A methionine on one of the target's helices sits at the heart of this site, flanked by leucine, isoleucine and arginine, with largely hydrophobic loops nearby. The target is an SRPBCC domain-containing protein from Bacteroidota, possibly a single domain of it, and the binder is an 88-residue minibinder. All structures here come from models, and every effect on binding is predicted from those modelled interfaces rather than measured.

Target sequence: MKQLRTEVHINAPTTVVWQILRAFEEYPSWNPFVVHIEGDLKLAGNLKTTMMLNGKAQHFAPKVMALEPGKKFEWLGKMPLGLFNGHHYFHLEPIGAEQTKFIHGEHFSGLLRGLIMRMIGAETLRSFEAMNAALKARAEAWQ

Starting binder: EEELEITEEEEDELMENPDAFKAFLRKLLARTDDEGIKELIERFLSNKNFSPRGVFISLAMSFLEDNGIVVSEDTKDEFREELKEFLQ

Predicted starting complex, target first:
């Protein structure tokens, strides 16, 4: 398995969805998957993230690989020896003035990617979908 | 900590060529600081009864454990049974 890709339609404009995504200090209050994120929100910026996988906190230090305000935010997280790496992406597409298509996925690389995704892929997918639902709820309640 | 860069073609060769696989394991042994992975590799290099796929399964399970990533017990059991098939 080389990619996980999810999407959700959010009844809010891309500006609202983006405001939530960039507000790193608020992540612990709403995000069930990325429970902590900090760092430099800029191309090549260094981040520190904490992600919940199978009920346990995992710490990563990814690098920002793409940043287009209101459109895309991507990072690359590498694990030891490059045996399993994740290029995580968030893309926002307007489908109306008050509607956003939120695309949330990850491209995997490294020698162990196929076996590791057989081991944790289903939980990772559920975590992406949980974040998508939480983002949708927060954006649609946005005042 | 040094990264190992392997093309898709090299990955395919590792699965089909025991000598290439052992050479890769020696490279990994020289680069890893993970004692569990070191012990696992040393066992494979000293014993010719393991298939490359069985070794990869063992490496993946050890790698996840050593990095604190939890795998469900049902999933672990599936891979332990798969591993038994490759050790025969």
């Amino acid at each position: 398995m080389k990619q996980l890709r999810t999407e959700v339609h959010i009844n809010a404009p891309t500006t609202v969805v983006w405001q939530i995504l960039r507000a790193f200090e608020e992540y612990p209050s709403w995000n069930p998957f990325v429970v902590h994120i900090e760092g430099d929100l800029k191309l090549a910026g260094n981040l520190k993230t904490t992600m919940m996988l199978n009920g346990k906190a995992q710490h990563f230090a990814p690098k920002v690989m793409a940043l287009e305000p209101g459109k895309k935010f991507e990072w690359l997280g590498k694990m030891p020896l490059g045996l399993f790496n994740g290029h995580h992406y968030f893309h926002l597409e307007p489908i109306g003035a008050e509607q956003t298509k939120f695309i949330h996925g990850e491209h995997f690389s490294g020698l162990l990617r196929g076996l590791i995704m057989r081991m944790i892929g289903a939980e990772t997918l559920r975590s992406f979908e949980a974040m998508n639902a939480a983002l949708k709820a927060r954006a649609e309640a946005w005042q | 900590e040094e990264e190992l860069e392997i093309t898709e073609e090299e990955e395919d060769e590792l699965m089909e060529n025991p000598d290439a696989f052992k050479a890769f394991l020696r490279k990994l042994l020289a680069r890893t600081d993970d004692e569990g992975i070191k012990e696992l590799i040393e066992r494979f290099l000293s014993n010719k009864n393991f298939s490359p796929r069985g070794v990869f399964i063992s490496l993946a399970m050890s790698f996840l454990e050593d990095n604190g990533i939890v795998v469900s017990e049902d999933t672990k059991d599936e891979f332990r049974e798969e591993l038994k098939e490759f050790l025969q």

That methionine is the target's Met119. Each round mutates the parent sequence, meaning the best design so far, and is compared with it.

Q: What does L59A/N67K do to the starting binder?

A: It brings a large predicted loss. In the binder's fourth helix, Leu59 only grazes target Leu112, while Asn67 rests on target Met79 and Pro80. The variant cannot be placed reliably. A charge beside that nonpolar loop may be unwelcome, but either mutation could be responsible.

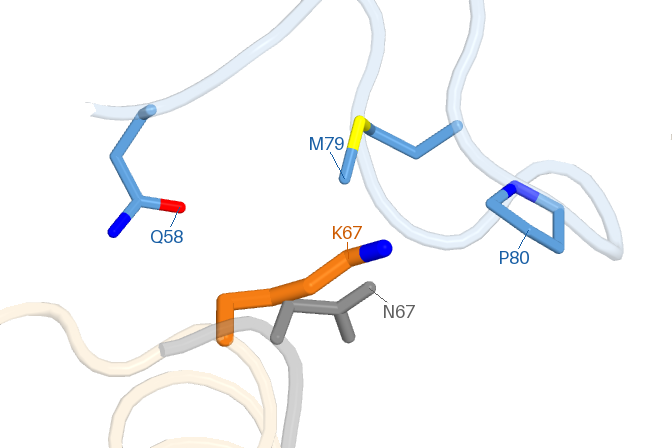
N67K near target Gln58, Met79 and Pro80, with the old side chain gray, the new one orange and target residues blue. Each close-up shows one of several predicted models, with close polar atoms joined by dashes; only those that persist from model to model count as bonds in the text.

Q: What about E82Q, in the fifth helix?

A: Predicted binding is weaker. Binder Glu82 forms a salt bridge with target Arg118, whereas glutamine, similar in size but neutral, finds no lasting partner. Binder Glu1 also stops packing against target Leu81. The negative charge probably matters here.

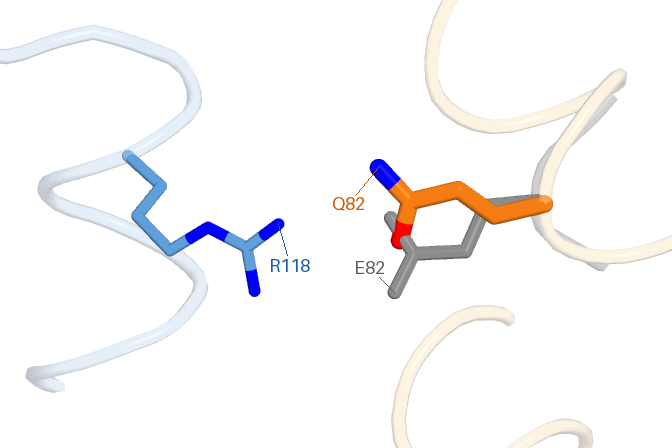
E82Q beside target Arg118.

Q: How does E1V fare at the N-terminus?

A: It is predicted to be tolerated, with no real change, and is not kept. Binder Glu1 lies against target Pro80 and Leu81 and hydrogen-bonds to the latter's backbone. Valine retains only the Leu81 packing, perhaps offset by new contacts from binder Glu8 to target Lys2 and binder Leu28 to target Leu83.

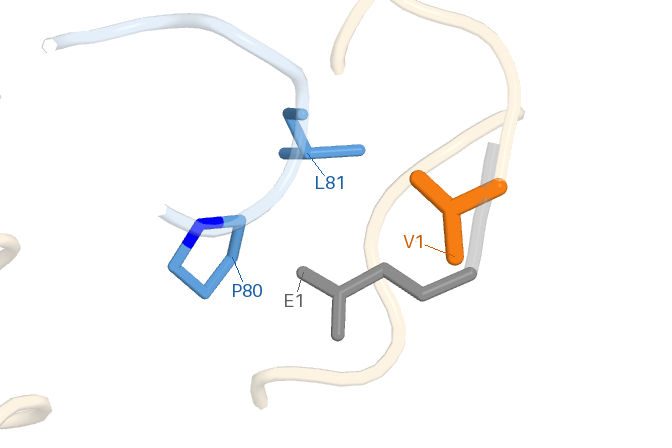
E1V with target Pro80 and Leu81.

Q: What follows from A60W/V70L?

A: The predicted effect is strongly negative. Binder Ala60, in the fourth helix, nestles against target Leu115 and Met119, and Val70, in the following loop, lies on target Asn54 and Lys56. No dependable pose emerges with the larger side chains. Tryptophan may crowd the facing helices, though its effect is not isolated.

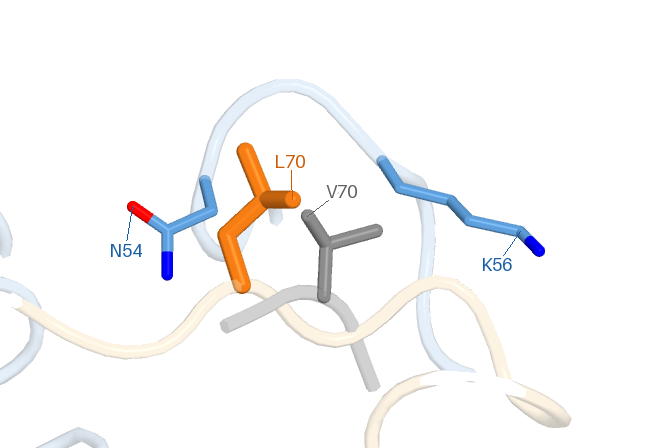
V70L near target Asn54 and Lys56, with the variant overlaid on the earlier design's pose.

Q: And F63K/L64V/F79L?

A: Together they are expected to reduce affinity sharply. Binder Phe63 reaches target Met79, Pro80, Leu83, Leu112 and Ile116. Its neighbor Leu64 covers target Ile116 and Met119, and binder Phe79, in the fifth helix, leans on target Arg118 and Met119. The variant's placement is uncertain, plausibly because it puts a charge in an oily patch while shrinking two hydrophobic side chains.

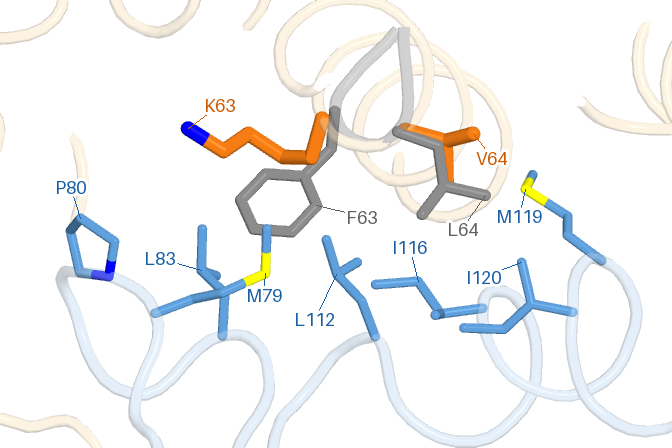
F63K/L64V among target Met79, Pro80, Leu83, Leu112, Ile116, Met119 and Ile120.

Q: What happens with A60S?

A: There is a predicted gain, and this becomes the parent sequence. Binder Ala60 touches target Leu115 and Met119, while serine touches only Met119. Serine is still small enough to fit between close helices, but the contacts do not explain the improvement.

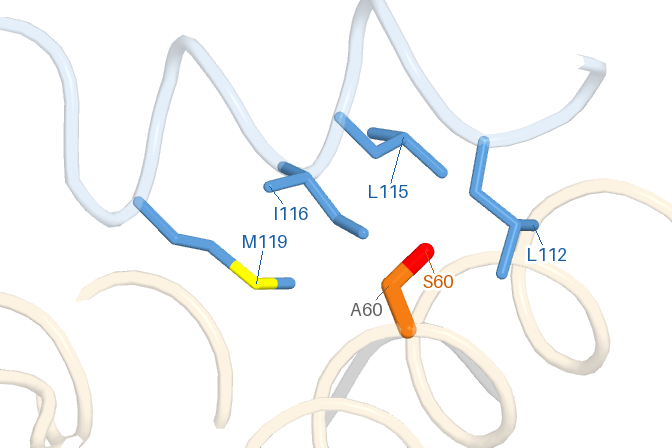
A60S facing target Leu112, Leu115, Ile116 and Met119.

Q: What is the effect of M61Q/I69V?

A: The pair is predicted to be very damaging. Binder Met61, in the fourth helix, meets target Met119, and Ile69, in the next loop, fits among target Gln58, Met79 and Ile120. The model finds no convincing arrangement for the variant. Added polarity, shorter reach or both may undermine this hydrophobic packing.

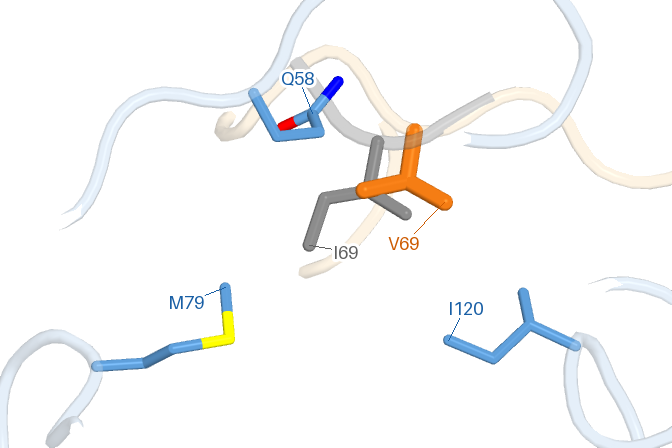
I69V with target Gln58, Met79 and Ile120.

Q: How does S72K, further along that loop, turn out?

A: Predicted binding is essentially unchanged, so the parent sequence stays. Binder Ser72 only brushes target Asn54. Lysine forms a salt bridge with target Glu123 but also approaches the like-charged Arg126, and the two may cancel. A new contact between binder Phe56 and target Leu115 does not tip the balance.

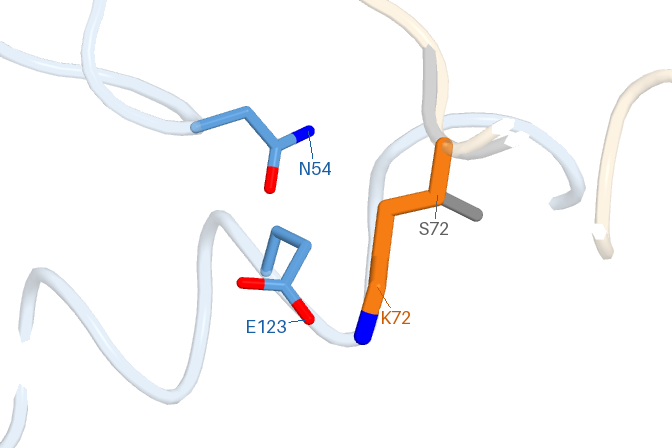
S72K near target Asn54 and Glu123.

Q: What comes of T32N/L64V/N67I?

A: A large loss is predicted. Binder Thr32, in a loop, scarcely reaches target Leu81, while Leu64 and Asn67 lie against the target's Met119 helix and Pro80 loop, respectively. The variant has no trustworthy pose. Valine and isoleucine branch close to the backbone and may suit the fourth helix poorly, but no single cause can be assigned.

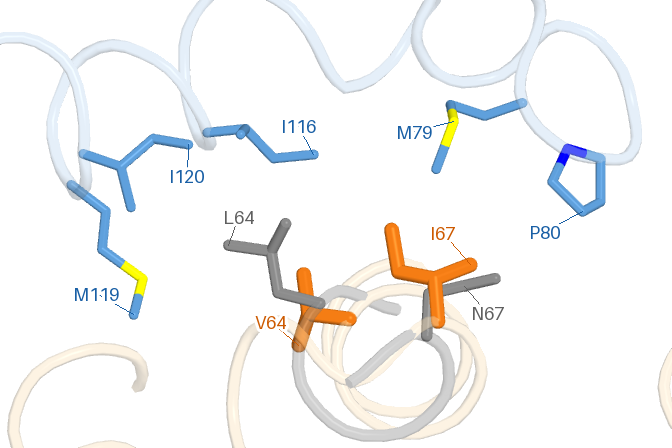
L64V/N67I with target Met79, Pro80, Ile116, Met119 and Ile120.

Q: What does F63L do by itself?

A: It is expected to reduce affinity. Leucine keeps the binder's contact with target Met79 and Pro80 but loses the ring's reach to Leu83, Leu112 and Ile116, probably leaving the patch less well filled. Binder Phe56 picks up target Leu112 and binder Glu8 pairs with target Lys2, without making up the difference.

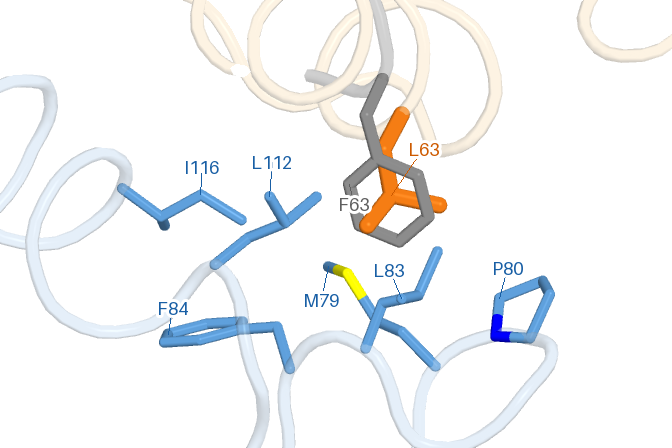
F63L among target Met79, Pro80, Leu83, Phe84, Leu112 and Ile116.

Q: And F79M?

A: Predicted binding is weaker. Binder Phe79 lies against target Arg118 and Met119, but methionine holds only Met119. A flat ring likely covers arginine's long side chain better. Elsewhere, binder Ile6 leaves target Leu111, and binder Glu8 gains a salt bridge to target Lys2.

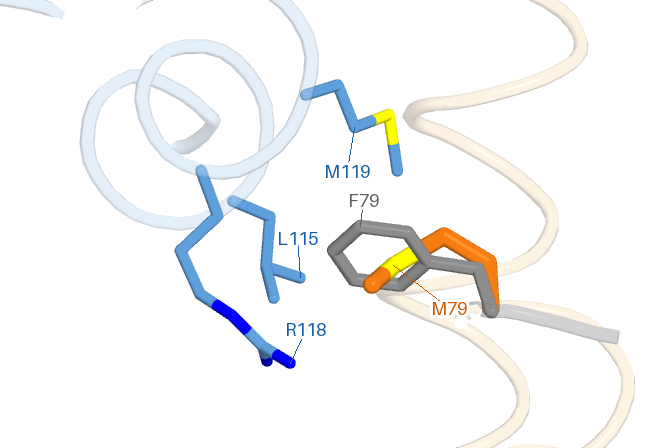
F79M beside target Leu115, Arg118 and Met119.

Q: What results from E3D/V70A, both in binder loops?

A: The combination is predicted to be advantageous and is carried forward. Binder Asp3 keeps glutamate's salt bridge to target Lys78 and adds a hydrogen bond to the backbone of target Gly82. Binder Ala70 stops packing on target Asn54 but preserves the backbone hydrogen bond to it and the Lys56 contact. Binder Val71 slips off target Met119. The new hydrogen bond may help, though neither mutation is tested alone.

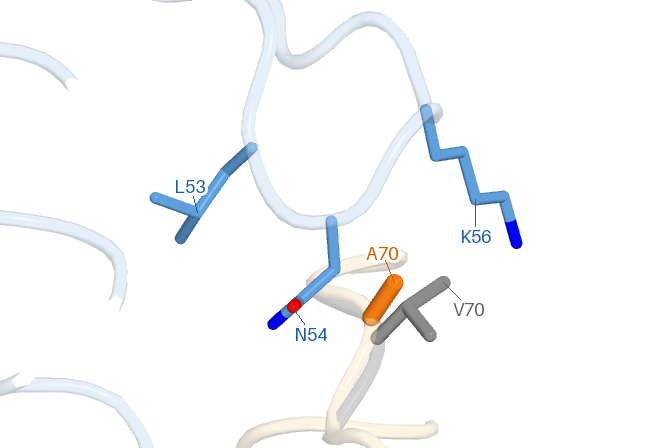
V70A with target Leu53, Asn54 and Lys56.

Q: How does T75I/F79M compare with this parent sequence?

A: The predicted effect is negative. In the fifth helix, binder Ile75 touches target Met119 just as threonine does, and binder Val71 returns to that residue. Methionine again gives up the ring's contact with target Arg118. Since F79M alone also scores a predicted loss, it is the likelier cause.

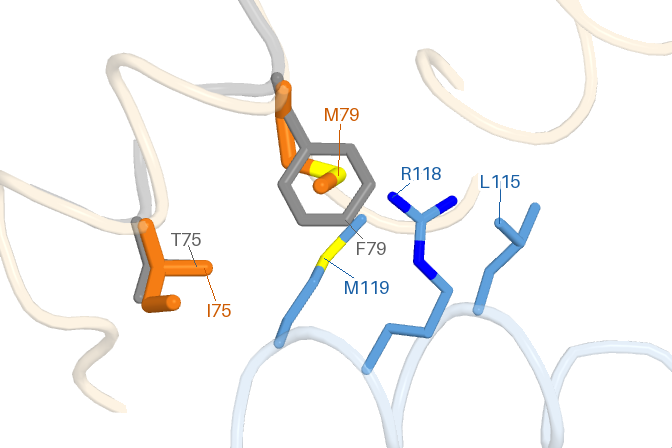
T75I/F79M near target Leu115, Arg118 and Met119.

Q: What about R53E/F63L/T75K?

A: This set is expected to enhance affinity, and it becomes the parent sequence. Binder Arg53, in the fourth helix, sits near the like-charged target Arg118, and glutamate removes that pairing without making a stable contact. Binder Lys75 keeps the packing on target Met119 and adds a hydrogen bond to Arg118's backbone. Binder Leu63 again reaches only target Met79 and Pro80. Binder Val71 regains target Met119, while binder Gly68 and Ile69 lose backbone hydrogen bonds to target Gln58. Because F63L alone gives a predicted loss, the benefit probably comes from one or both changes around Arg118.

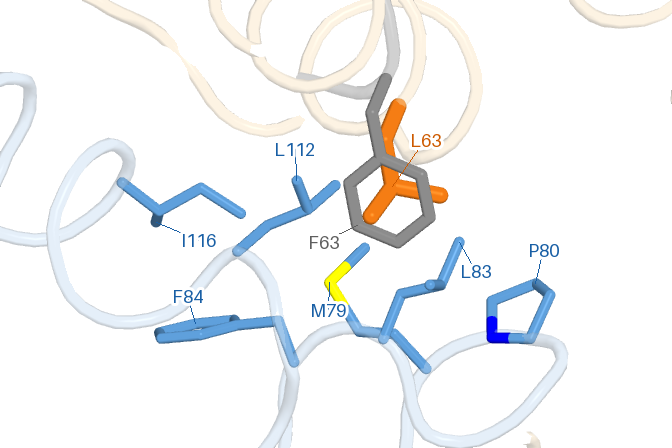
F63L with target Met79, Pro80, Leu83, Phe84, Leu112 and Ile116.

Q: What does I57Q do in the fourth helix?

A: Predicted binding is far weaker. Binder Ile57 rests on target Leu115, and with glutamine the complex is no longer modelled with confidence. This lone substitution suggests that the position needs a nonpolar side chain, whether for the contact or for the binder's own fold.

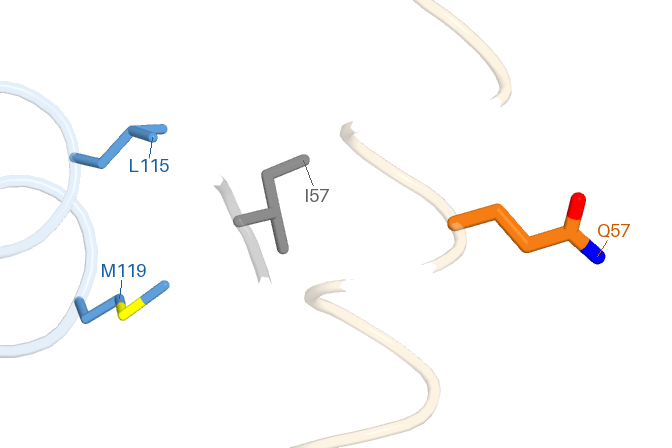
I57Q near target Leu115 and Met119, with the variant overlaid on the earlier design's pose.

Q: And V71I?

A: The predicted effect is about neutral, and it is not adopted. Both side chains touch target Met119 from the binder's loop, so the extra carbon seems to fit without adding anything useful.

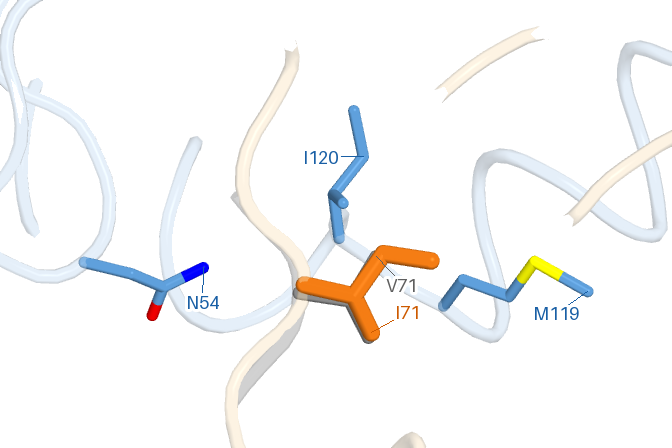
V71I with target Asn54, Met119 and Ile120.

Q: What happens with E8D/R31G/L64I?

A: It produces a large predicted loss. In the first helix, binder Asp8 keeps the salt bridge to target Lys2 and adds one to Arg113. In the second, glycine all but abandons Arg31's contact with target Leu81. Binder Ile64 still meets target Ile116 and Met119, yet binder Ser60, Ile69 and Asp3 lose their packing on target Met119, packing on target Phe60 and hydrogen bond to target Gly82, respectively. The interface may have shifted, but which mutation drives this is unclear.

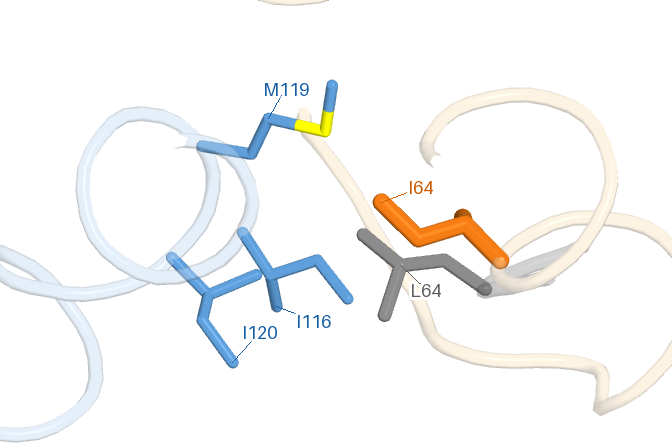
L64I beside target Ile116, Met119 and Ile120.

The best design overall comes from round 14 and carries E3D/R53E/A60S/F63L/V70A/T75K. Its interface is confidently modelled, and its predicted binding is much stronger than the starting binder's.

Final binder: EEDLEITEEEEDELMENPDAFKAFLRKLLARTDDEGIKELIERFLSNKNFSPEGVFISLSMSLLEDNGIAVSEDKKDEFREELKEFLQ

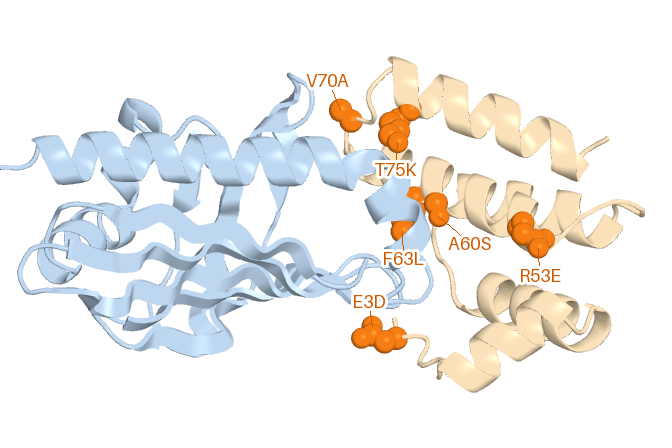
The whole final complex, with the target pale blue, the binder pale orange and side chains that differ from the start as orange spheres.

Q: What does this target want from a binder?

A: The predictions favor hydrophobic cover for the target's Leu115, Ile116, Met119 and Ile120, supplied by binder Ile57, Met61, Leu64, Ile69 and an aromatic Phe79, with a small residue at binder position 60. Position 63 appears to need a nonpolar side chain against target Met79 and Pro80. The best design has leucine there, but phenylalanine is preferred in the direct comparison.

Around target Arg118, the predictions favor an acid at binder position 82, and Glu53 and Lys75 are favored as part of a combination. At the edges, binder Asp3 pairs with target Lys78, while binder Leu4 and Ala70 make backbone hydrogen bonds to target Leu81 and Asn54. Binder positions 1, 71 and 72 accept the substitutions tried.

The changes to avoid are a polar residue at binder position 57 and loss of the ring at 79 or the charge at 82. Bulk at 60, lysine at 63 and replacements at 61, 64, 67 or 69 also look risky, though that evidence comes only from combined mutations.